# An antibody Fv against a DUF6922 domain-containing protein

The target was a protein containing DUF6922, a domain of unknown function, and the sequence used may be just one domain of it.

Target: MVERMLKPGDKLPKKLRSLFWDYDLEAIDLEEDKVLIIRRVLSRGSVEDLKWLRRTIGDEEIKGFLLKTKGRGIEKRRLRFYGVIFGLPDKKVREWLKDPSRRIWDERCRG

Starting Fv: VH: EVQLLESGGGLVQPGGSLRLSCAASGLTYSHYNMTWVRQAPGKGLEWVSGINSKGDQTYYADSVKGRFTISRDNSKNTLYLQMNSLRAEDTAVYYCAKLHHSFFTIEYWGQGTLVTVSS VL: DIQMTQSPSSLSASVGDRVTITCRSSQGTFDNFAWYQQKPEKAPQSLIYAAFFLHSGVPSRFSGSGSGTDFTLTISNLQPEDFATYYCQQSLNEPLTFGGGTKVEIK

Predicted complex (target, then binder):
């Protein structure tokens, strides 16, 4: 049984405010908005934000997000780093990075 | 459990007016954007209108712009749709819906209320 | 406006089958995409959000995939309660738009 550090309904740390500039941070719910939180931290978060995400959400759910999305919308250097961190097979990450369908995502995320 | 309960539907003549209400419970209502979606009998889903969590930004489909007004009262956990200058093509079941914070997709739907515009 | 082209408009399948419903957007919608299920005489229910993720309480036999403009809903091991009409929706740009629907009939 895995013990959780935060429970559904817990407020997000104020240090995350810059990742959620377009929201009232207090309106964001950890469980309800889990996918949004994972995406923002993986796409634009700091090393400290990533450490918080791993403690709070857990590596299995973060890995699950990466597998479902195939790392789309995450810059290639970040995705390679996450492949190492979360134990994704190197062959799988290379296949994702080479997939032509990824181009549309990469072009939209270059902001 | 999130619940959205629409009311105020009924039979109205063309050119008439009707006000729909949606009572929300099981959520911190003031945190969420809300929308109205309608479905004409035997037809698909059509987005009608949306409103942000504070109520100061409103959005309308072209087919209802200028005739319909979305509003909310966060103190009463209630969403409204004022429908004026009603036409036969406005006949539909009207659904209140709660939007997801991210992505603006619908998370929860109400039961619907039928509006019939007929002579 | 972003047009959502959904296909097929209807299909018949047997219990246990694997069915696939497709939806194409006229421009990239990425994470701003969802699937809804509507059973006869009922309000729609949320099925999949952010193209890939199951709404709470949705059985794992449902899955979503997508390339940014081309999206699929897959139902593996079709069950009698899956008889319904399915709608895709984009939520990237106003006006929010839905696909035309796919009616799944169990034969």
């Amino acid at each position: 049984m895995v013990e959780r550090m935060l429970k559904p309904g817990d407020k997000l740390p104020k240090k995350l405010r810059s990742l959620f500039w377009d929201y009232d941070l207090e309106a964001i719910d950890l469980e309800e908005d889990k996918v949004l939180i994972i995406r923002r931290v993986l796409s634009r978060g700091s090393v400290e934000d990533l450490k918080w995400l791993r403690r709070t959400i857990g590596d299995e759910e973060i890995k699950g997000f990466l597998l479902k999305t195939k790392g789309r919308g995450i810059e290639k250097r970040r995705l390679r780093f996450y492949g190492v961190i979360f134990g994704l097979p190197d062959k799988k990450v290379r296949e994702w990075l080479k997939d032509p369908s990824r181009r549309i995502w990469d072009e939209r995320c270059r902001g | 459990e999130v619940q959205l309960l629409e009311s105020g539907g009924g039979l109205v003549q063309p050119g008439g007016s009707l006000r729909l209400s949606c009572a929300a419970s099981g959520l911190t209502y003031s945190h969420y954007n809300m929308t109205w979606v309608r479905q004409a009998p035997g037809k698909g889903l059509e987005w009608v209108s949306g409103i942000n969590s504070k109520g100061d930004q409103t959005y309308y489909a072209d087919s209802v712009k200028g005739r319909f007004t979305i509003s909310r009262d966060n103190s009463k956990n209630t969403l409204y749709l004022q429908m004026n200058s009603l036409r036969a093509e406005d006949t539909a079941v009207y659904y209140c819906a709660k939007l997801h914070h991210s992505f603006f997709t619908i998370e929860y739907w109400g039961q619907g209320t039928l509006v019939t515009v007929s002579s | 406006d972003i047009q959502m082209t959904q296909s097929p408009s209807s299909l018949s399948a047997s219990v246990g089958d694997r069915v696939t419903i497709t939806c194409r957007s006229s421009q990239g919608t990425f994470d701003n995409f969802a699937w809804y299920q509507q059973k006869p005489e009922k309000a729609p229910q949320s099925l999949i959000y952010a193209a890939f993720f199951l709404h709470s309480g949705v059985p794992s036999r449902f899955s979503g995939s997508g390339s940014g403009t081309d999206f699929t809903l897959t139902i593996s091991n079709l069950q009698p309660e899956d008889f319904a009409t399915y709608y895709c929706q984009q939520s990237l740009n106003e006006p929010l738009t839905f696909g035309g629907g796919t009616k799944v009939e169990i034969k």

The site ran from an acidic stretch between Tyr23 and Asp33, across helical residues including Val35, Arg39 and Lys68, to the helix bearing Trp105. Numbering is sequential along each chain rather than by an antibody scheme, and residues marked heavy or light are the binder's. All structures and binding effects here are model predictions, not experimental findings.

## The CDR3 loops and light CDR1

The first mutation, light Asn93Tyr, replaced a CDR3 residue with no steady target contact. Predicted affinity sank below that of the starting design. The tyrosine found no partner either, and light Ser67 lost its backbone hydrogen bond to Trp105, but nothing local explained the drop.

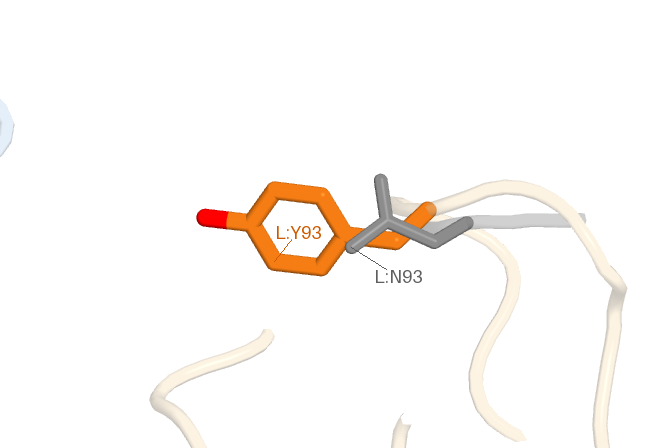
Light Asn93Tyr, old side chain gray and new one orange, with no target residue (blue in the close-ups) near enough to draw. Dashes in these pictures mark polar contacts in a single prediction; a bond that most other predictions lack is treated as absent in the text.

Heavy His101Arg changed a CDR3 residue that lay against Tyr23, Ala27, Ile28 and Asp33 and hydrogen-bonded to all but Ile28. Computed affinity decreased sharply. The complex could not be modelled with confidence, leaving no contacts to interpret.

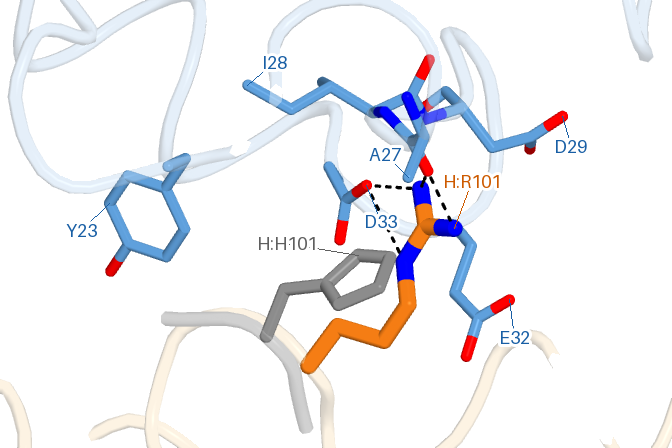
Heavy His101Arg beside target Tyr23, Ala27, Ile28 and Asp33.

Light Phe30Glu altered the CDR1 ring resting on Ile104, Trp105 and Arg108. The predicted complex was far looser than the running best. No reliable pose emerged, though a carboxylate would presumably suit this largely nonpolar surface poorly, even with an arginine nearby.

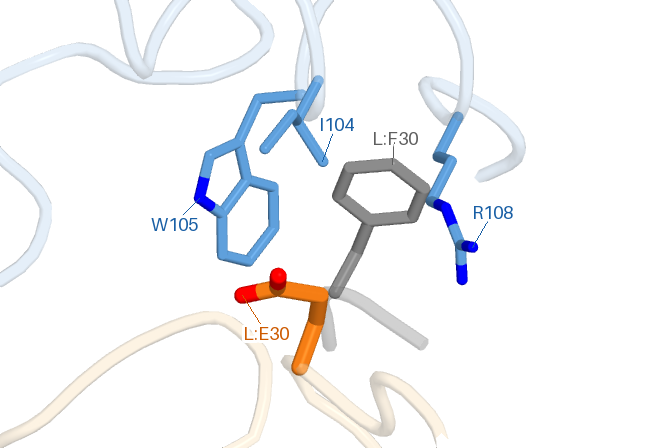
Light Phe30Glu with target Ile104, Trp105 and Arg108.

## Around Glu32, Val35 and Arg39

Heavy Glu107Lys and light Asp31Glu came together. The heavy glutamate had sat near the like charge of target Glu32, while the light aspartate formed a salt bridge with Arg39 and touched Trp105. This mutant was predicted to grip better, and became the running best. The lysine now paired with Glu32, the new glutamate kept both partners, and light Phe52 slipped off Lys68. Turning repulsion into attraction was a plausible cause, but neither mutation was tested alone.

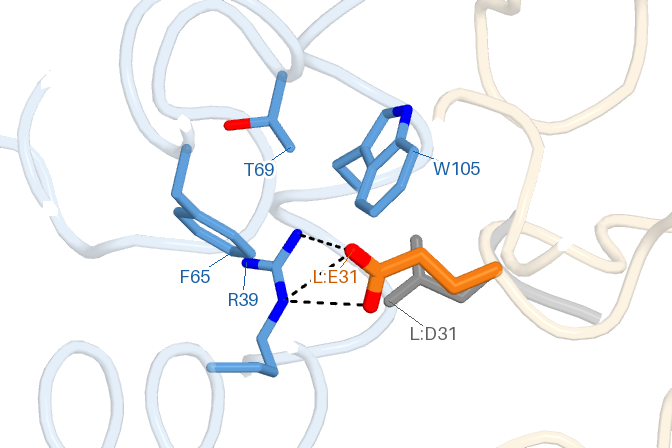
Light Asp31Glu near target Arg39 and Trp105.

Light Tyr49His swapped a framework ring lying on Val35. Affinity probably stayed level with the running best, by the model's estimate. Histidine covered the same valine, suggesting that either ring would serve.

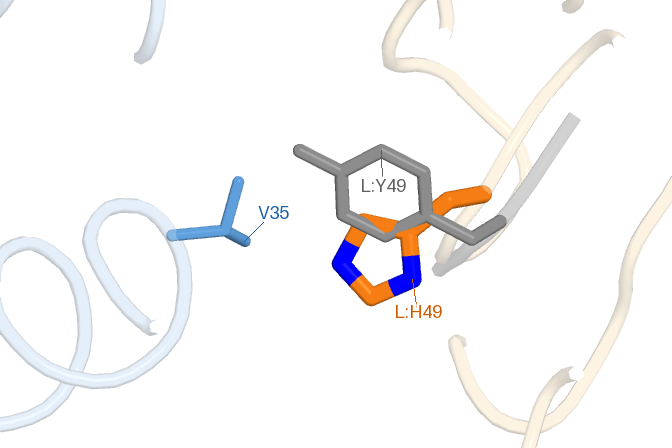
Light Tyr49His against target Val35.

Heavy Tyr32Ala and heavy Lys98Gln targeted a hydrogen bond and a salt bridge, both to Glu32. Predicted affinity was maintained. Neither replacement held a steady contact, so those interactions seemed dispensable, perhaps because heavy Lys107 now engaged the same carboxylate.

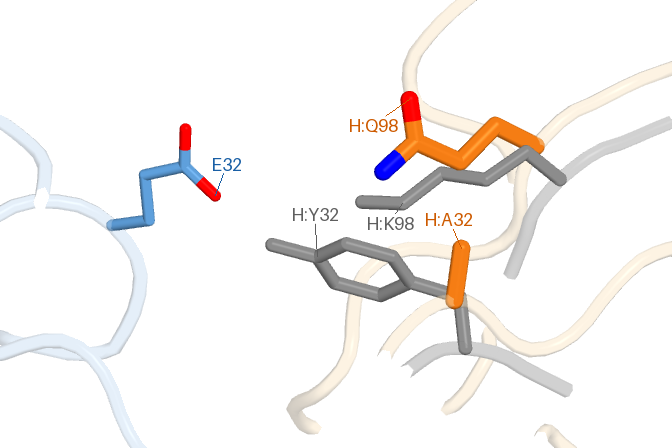
Heavy Tyr32Ala and Lys98Gln near target Glu32.

## Heavy CDR3 and light CDR2

Heavy Phe103Leu changed the ring covering Val35 and Leu36. The modelled complex was looser than the running best. Leucine held neither residue steadily, and added packing elsewhere, including heavy Ser102 on Tyr23, did not compensate. The smaller side chain probably fell short of this hydrophobic patch.

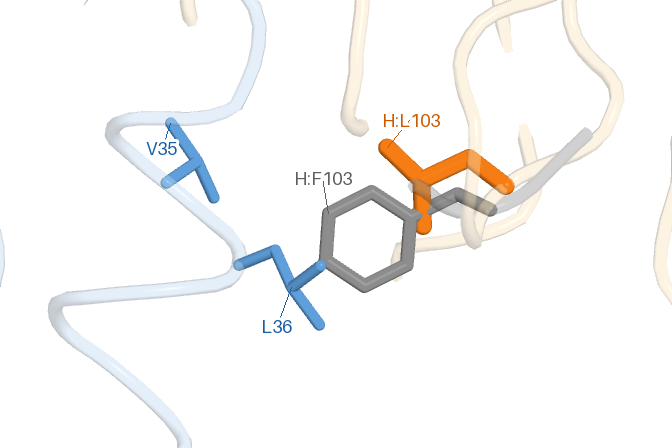
Heavy Phe103Leu beside target Val35 and Leu36.

Heavy His101Arg was then revisited in the current background, where the histidine touched and hydrogen-bonded to Asp33 and Ala27. This time the binder was expected to grip about the same. Arginine kept the bond to the Ala27 backbone, formed a salt bridge with Asp33 and reached Tyr23 and Ile28, all for no net gain. The contrast with its earlier result suggested that a mutation's effect can depend on the rest of the binder.

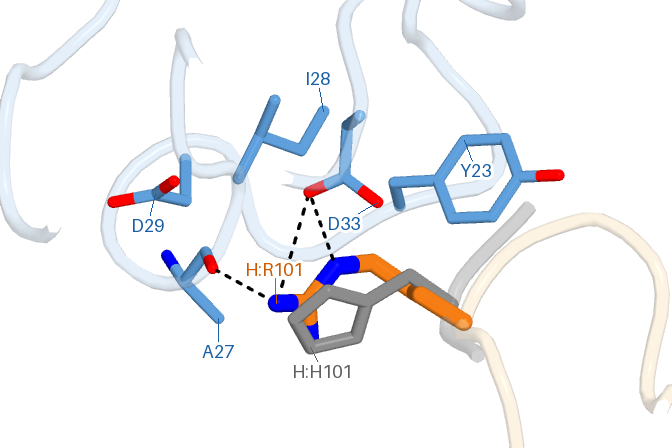
Heavy His101Arg with target Tyr23, Ala27, Ile28 and Asp33.

Light Phe52Leu replaced a CDR2 ring that touched Thr69 and Trp105. Predicted affinity rose above the running best, and the mutation was carried forward. Leucine lay against Lys68 and Thr69, giving up Trp105, as did the backbone of light Ser67. A compact aliphatic group may have fitted that helix better, although the contacts alone did not explain the gain.

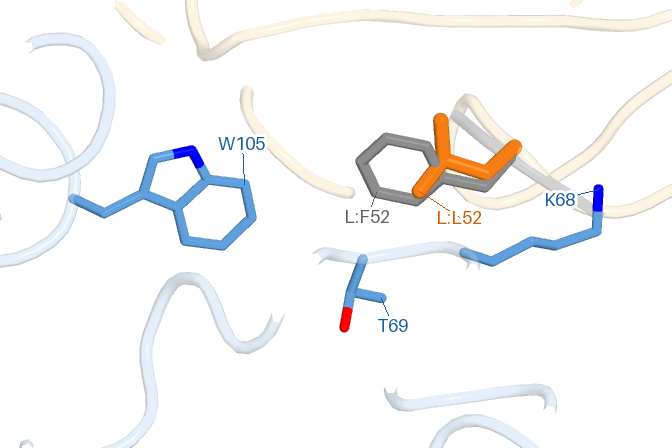
Light Phe52Leu among target Lys68, Thr69 and Trp105.

## Facing Arg39 and the acidic stretch

Light Glu31Ile changed the residue that formed a salt bridge with Arg39 and leaned on Trp105. Computed affinity fell steeply. Isoleucine still touched both and also reached Cys109, but could not pair with the arginine. Charge apparently mattered more here than extra nonpolar contact.

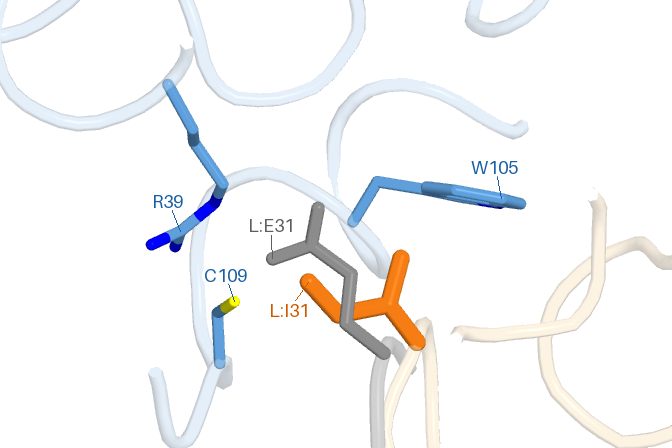
Light Glu31Ile with target Arg39, Trp105 and Cys109.

Heavy Tyr32His replaced the CDR1 tyrosine hydrogen-bonded to Glu32. The predicted complex was likely no different in strength from the running best. Histidine only grazed the glutamate, again suggesting that this bond contributed little.

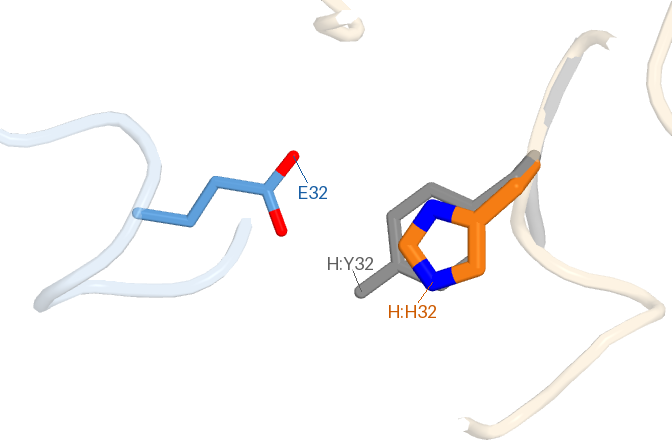
Heavy Tyr32His next to target Glu32.

Heavy His101Tyr returned to the histidine bonded to Asp33 and the Ala27 backbone. The binder was predicted to grip better, making this the running best. Tyrosine spread over Tyr23, Ala27 and Ile28 and hydrogen-bonded to the Asp24 backbone. Heavy Ser102 took up Asp33 through packing and a backbone hydrogen bond, while heavy His31 left Ala27. A broad ring with a polar tip seemed to suit this mix of nonpolar side chains and exposed backbone.

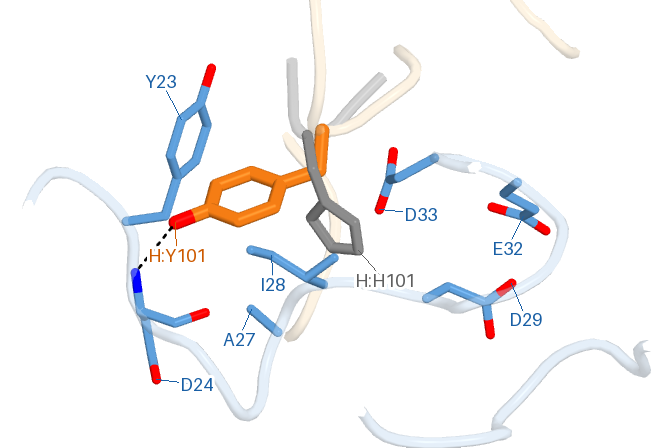
Heavy His101Tyr among target Tyr23, Asp24, Ala27, Ile28 and Asp33.

Heavy Ser53Tyr and heavy His100Ile altered a CDR2 serine with no steady contact and a CDR3 histidine that brushed Glu32. Modelled affinity stayed about level with the running best. The tyrosine hydrogen-bonded to Asp24 and touched Ala27, heavy His31 regained Ala27, and the isoleucine skimmed Glu32 and Asp33. Either these additions were worth little or the mutations offset each other.

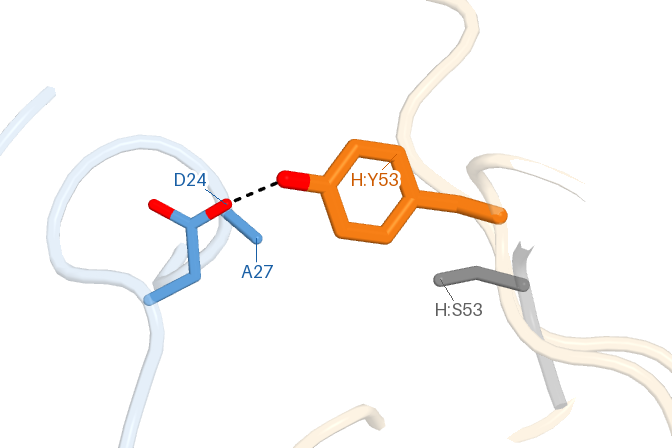
Heavy Ser53Tyr near target Asp24 and Ala27.

## The nonpolar patches and their edges

Heavy Phe103Val again changed the ring over Val35 and Leu36. Predicted affinity decreased greatly. Valine made no lasting contact, and neighbouring heavy Ser102 lost its backbone bond and packing with Asp33. Together with the leucine result, this suggested that the position needed phenylalanine's reach, possibly also to steady the loop.

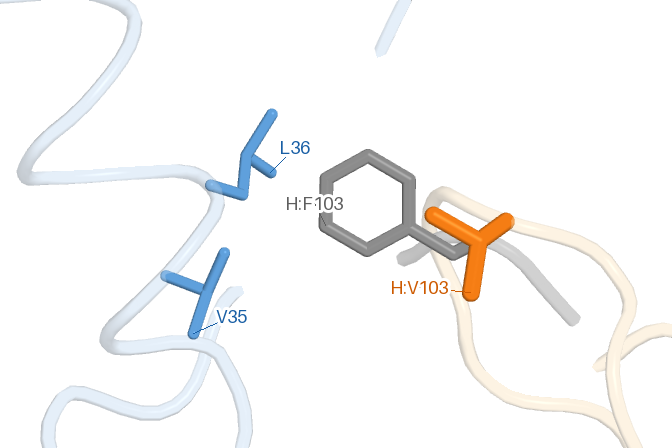
Heavy Phe103Val beside target Val35 and Leu36.

Heavy His31Leu changed a CDR1 residue that by now had no steady partner. The modelled complex was about as tight as the running best. Leucine found none either, as might be expected at the rim.

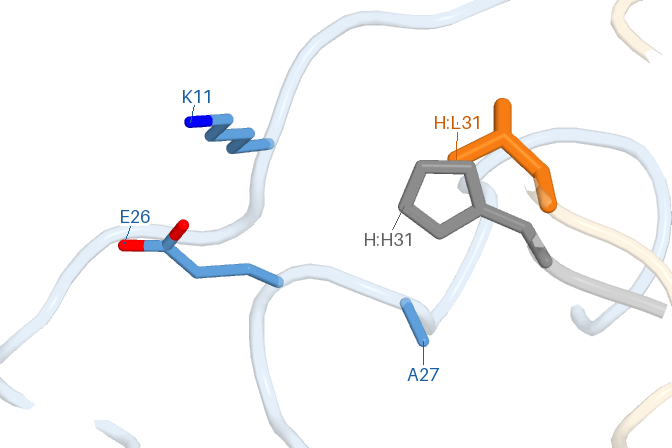
Heavy His31Leu near target Lys11, Glu26 and Ala27.

Light Phe30Trp enlarged the ring on Ile104, Trp105 and Arg108. This binder was predicted to grip worse. Tryptophan touched the same residues, so the contacts gave no explanation, though the bulkier indole may have fitted less comfortably.

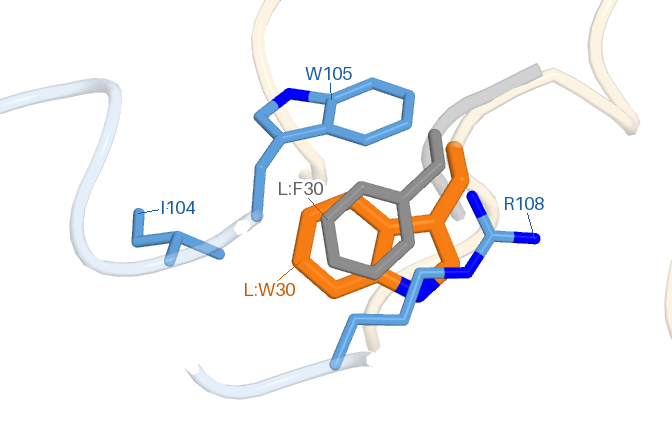
Light Phe30Trp against target Ile104, Trp105 and Arg108.

Heavy Tyr101Phe removed the hydroxyl from the residue that covered Tyr23, Ala27 and Ile28 and bonded to the Asp24 backbone. Predicted affinity sank far below the running best. The ring kept its packing and added Asp33, but the hydrogen bond vanished and heavy Ser102 no longer packed against Asp33. Histidine, arginine and tyrosine could each bond to this stretch of backbone, so a polar group was probably what phenylalanine lacked.

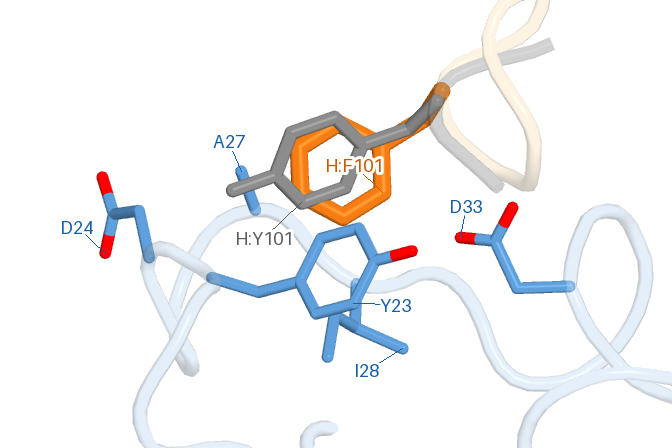
Heavy Tyr101Phe with target Tyr23, Asp24, Ala27, Ile28 and Asp33.

## The whole interface

The best design carried heavy His101Tyr and Glu107Lys with light Asp31Glu and Phe52Leu. Its interface was modelled with confidence, and its predicted binding was far better than the start's.

Final Fv: VH: EVQLLESGGGLVQPGGSLRLSCAASGLTYSHYNMTWVRQAPGKGLEWVSGINSKGDQTYYADSVKGRFTISRDNSKNTLYLQMNSLRAEDTAVYYCAKLHYSFFTIKYWGQGTLVTVSS VL: DIQMTQSPSSLSASVGDRVTITCRSSQGTFENFAWYQQKPEKAPQSLIYAALFLHSGVPSRFSGSGSGTDFTLTISNLQPEDFATYYCQQSLNEPLTFGGGTKVEIK

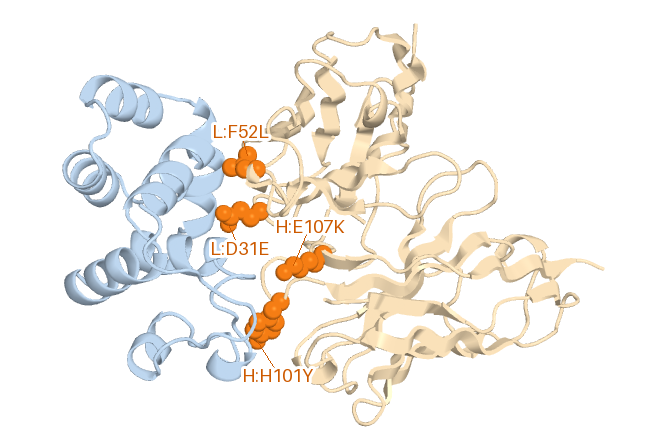
The final complex, target pale blue and binder pale orange, with side chains that differ from the start as orange spheres.

The predictions favored tyrosine at heavy 101, covering Tyr23, Ala27 and Ile28 while bonding to the Asp24 backbone. They favored phenylalanine at heavy 103, over Val35 and Leu36, and at light 30, over Ile104, Trp105 and Arg108, with leucine at light 52 against Lys68 and Thr69. The preferred charges complemented the target's: an acid at light 31 for Arg39 and, on the evidence of a double mutant, lysine at heavy 107 for Glu32. Heavy 31 and 32 and light 49 tolerated the changes tried.

The predictions argued against losing the hydroxyl at heavy 101, shrinking heavy 103, making light 31 nonpolar, placing glutamate or tryptophan at light 30, or putting tyrosine at light 93. Extra contacts alone did not reliably improve computed binding, and what seemed to count was matching each patch in size and polarity.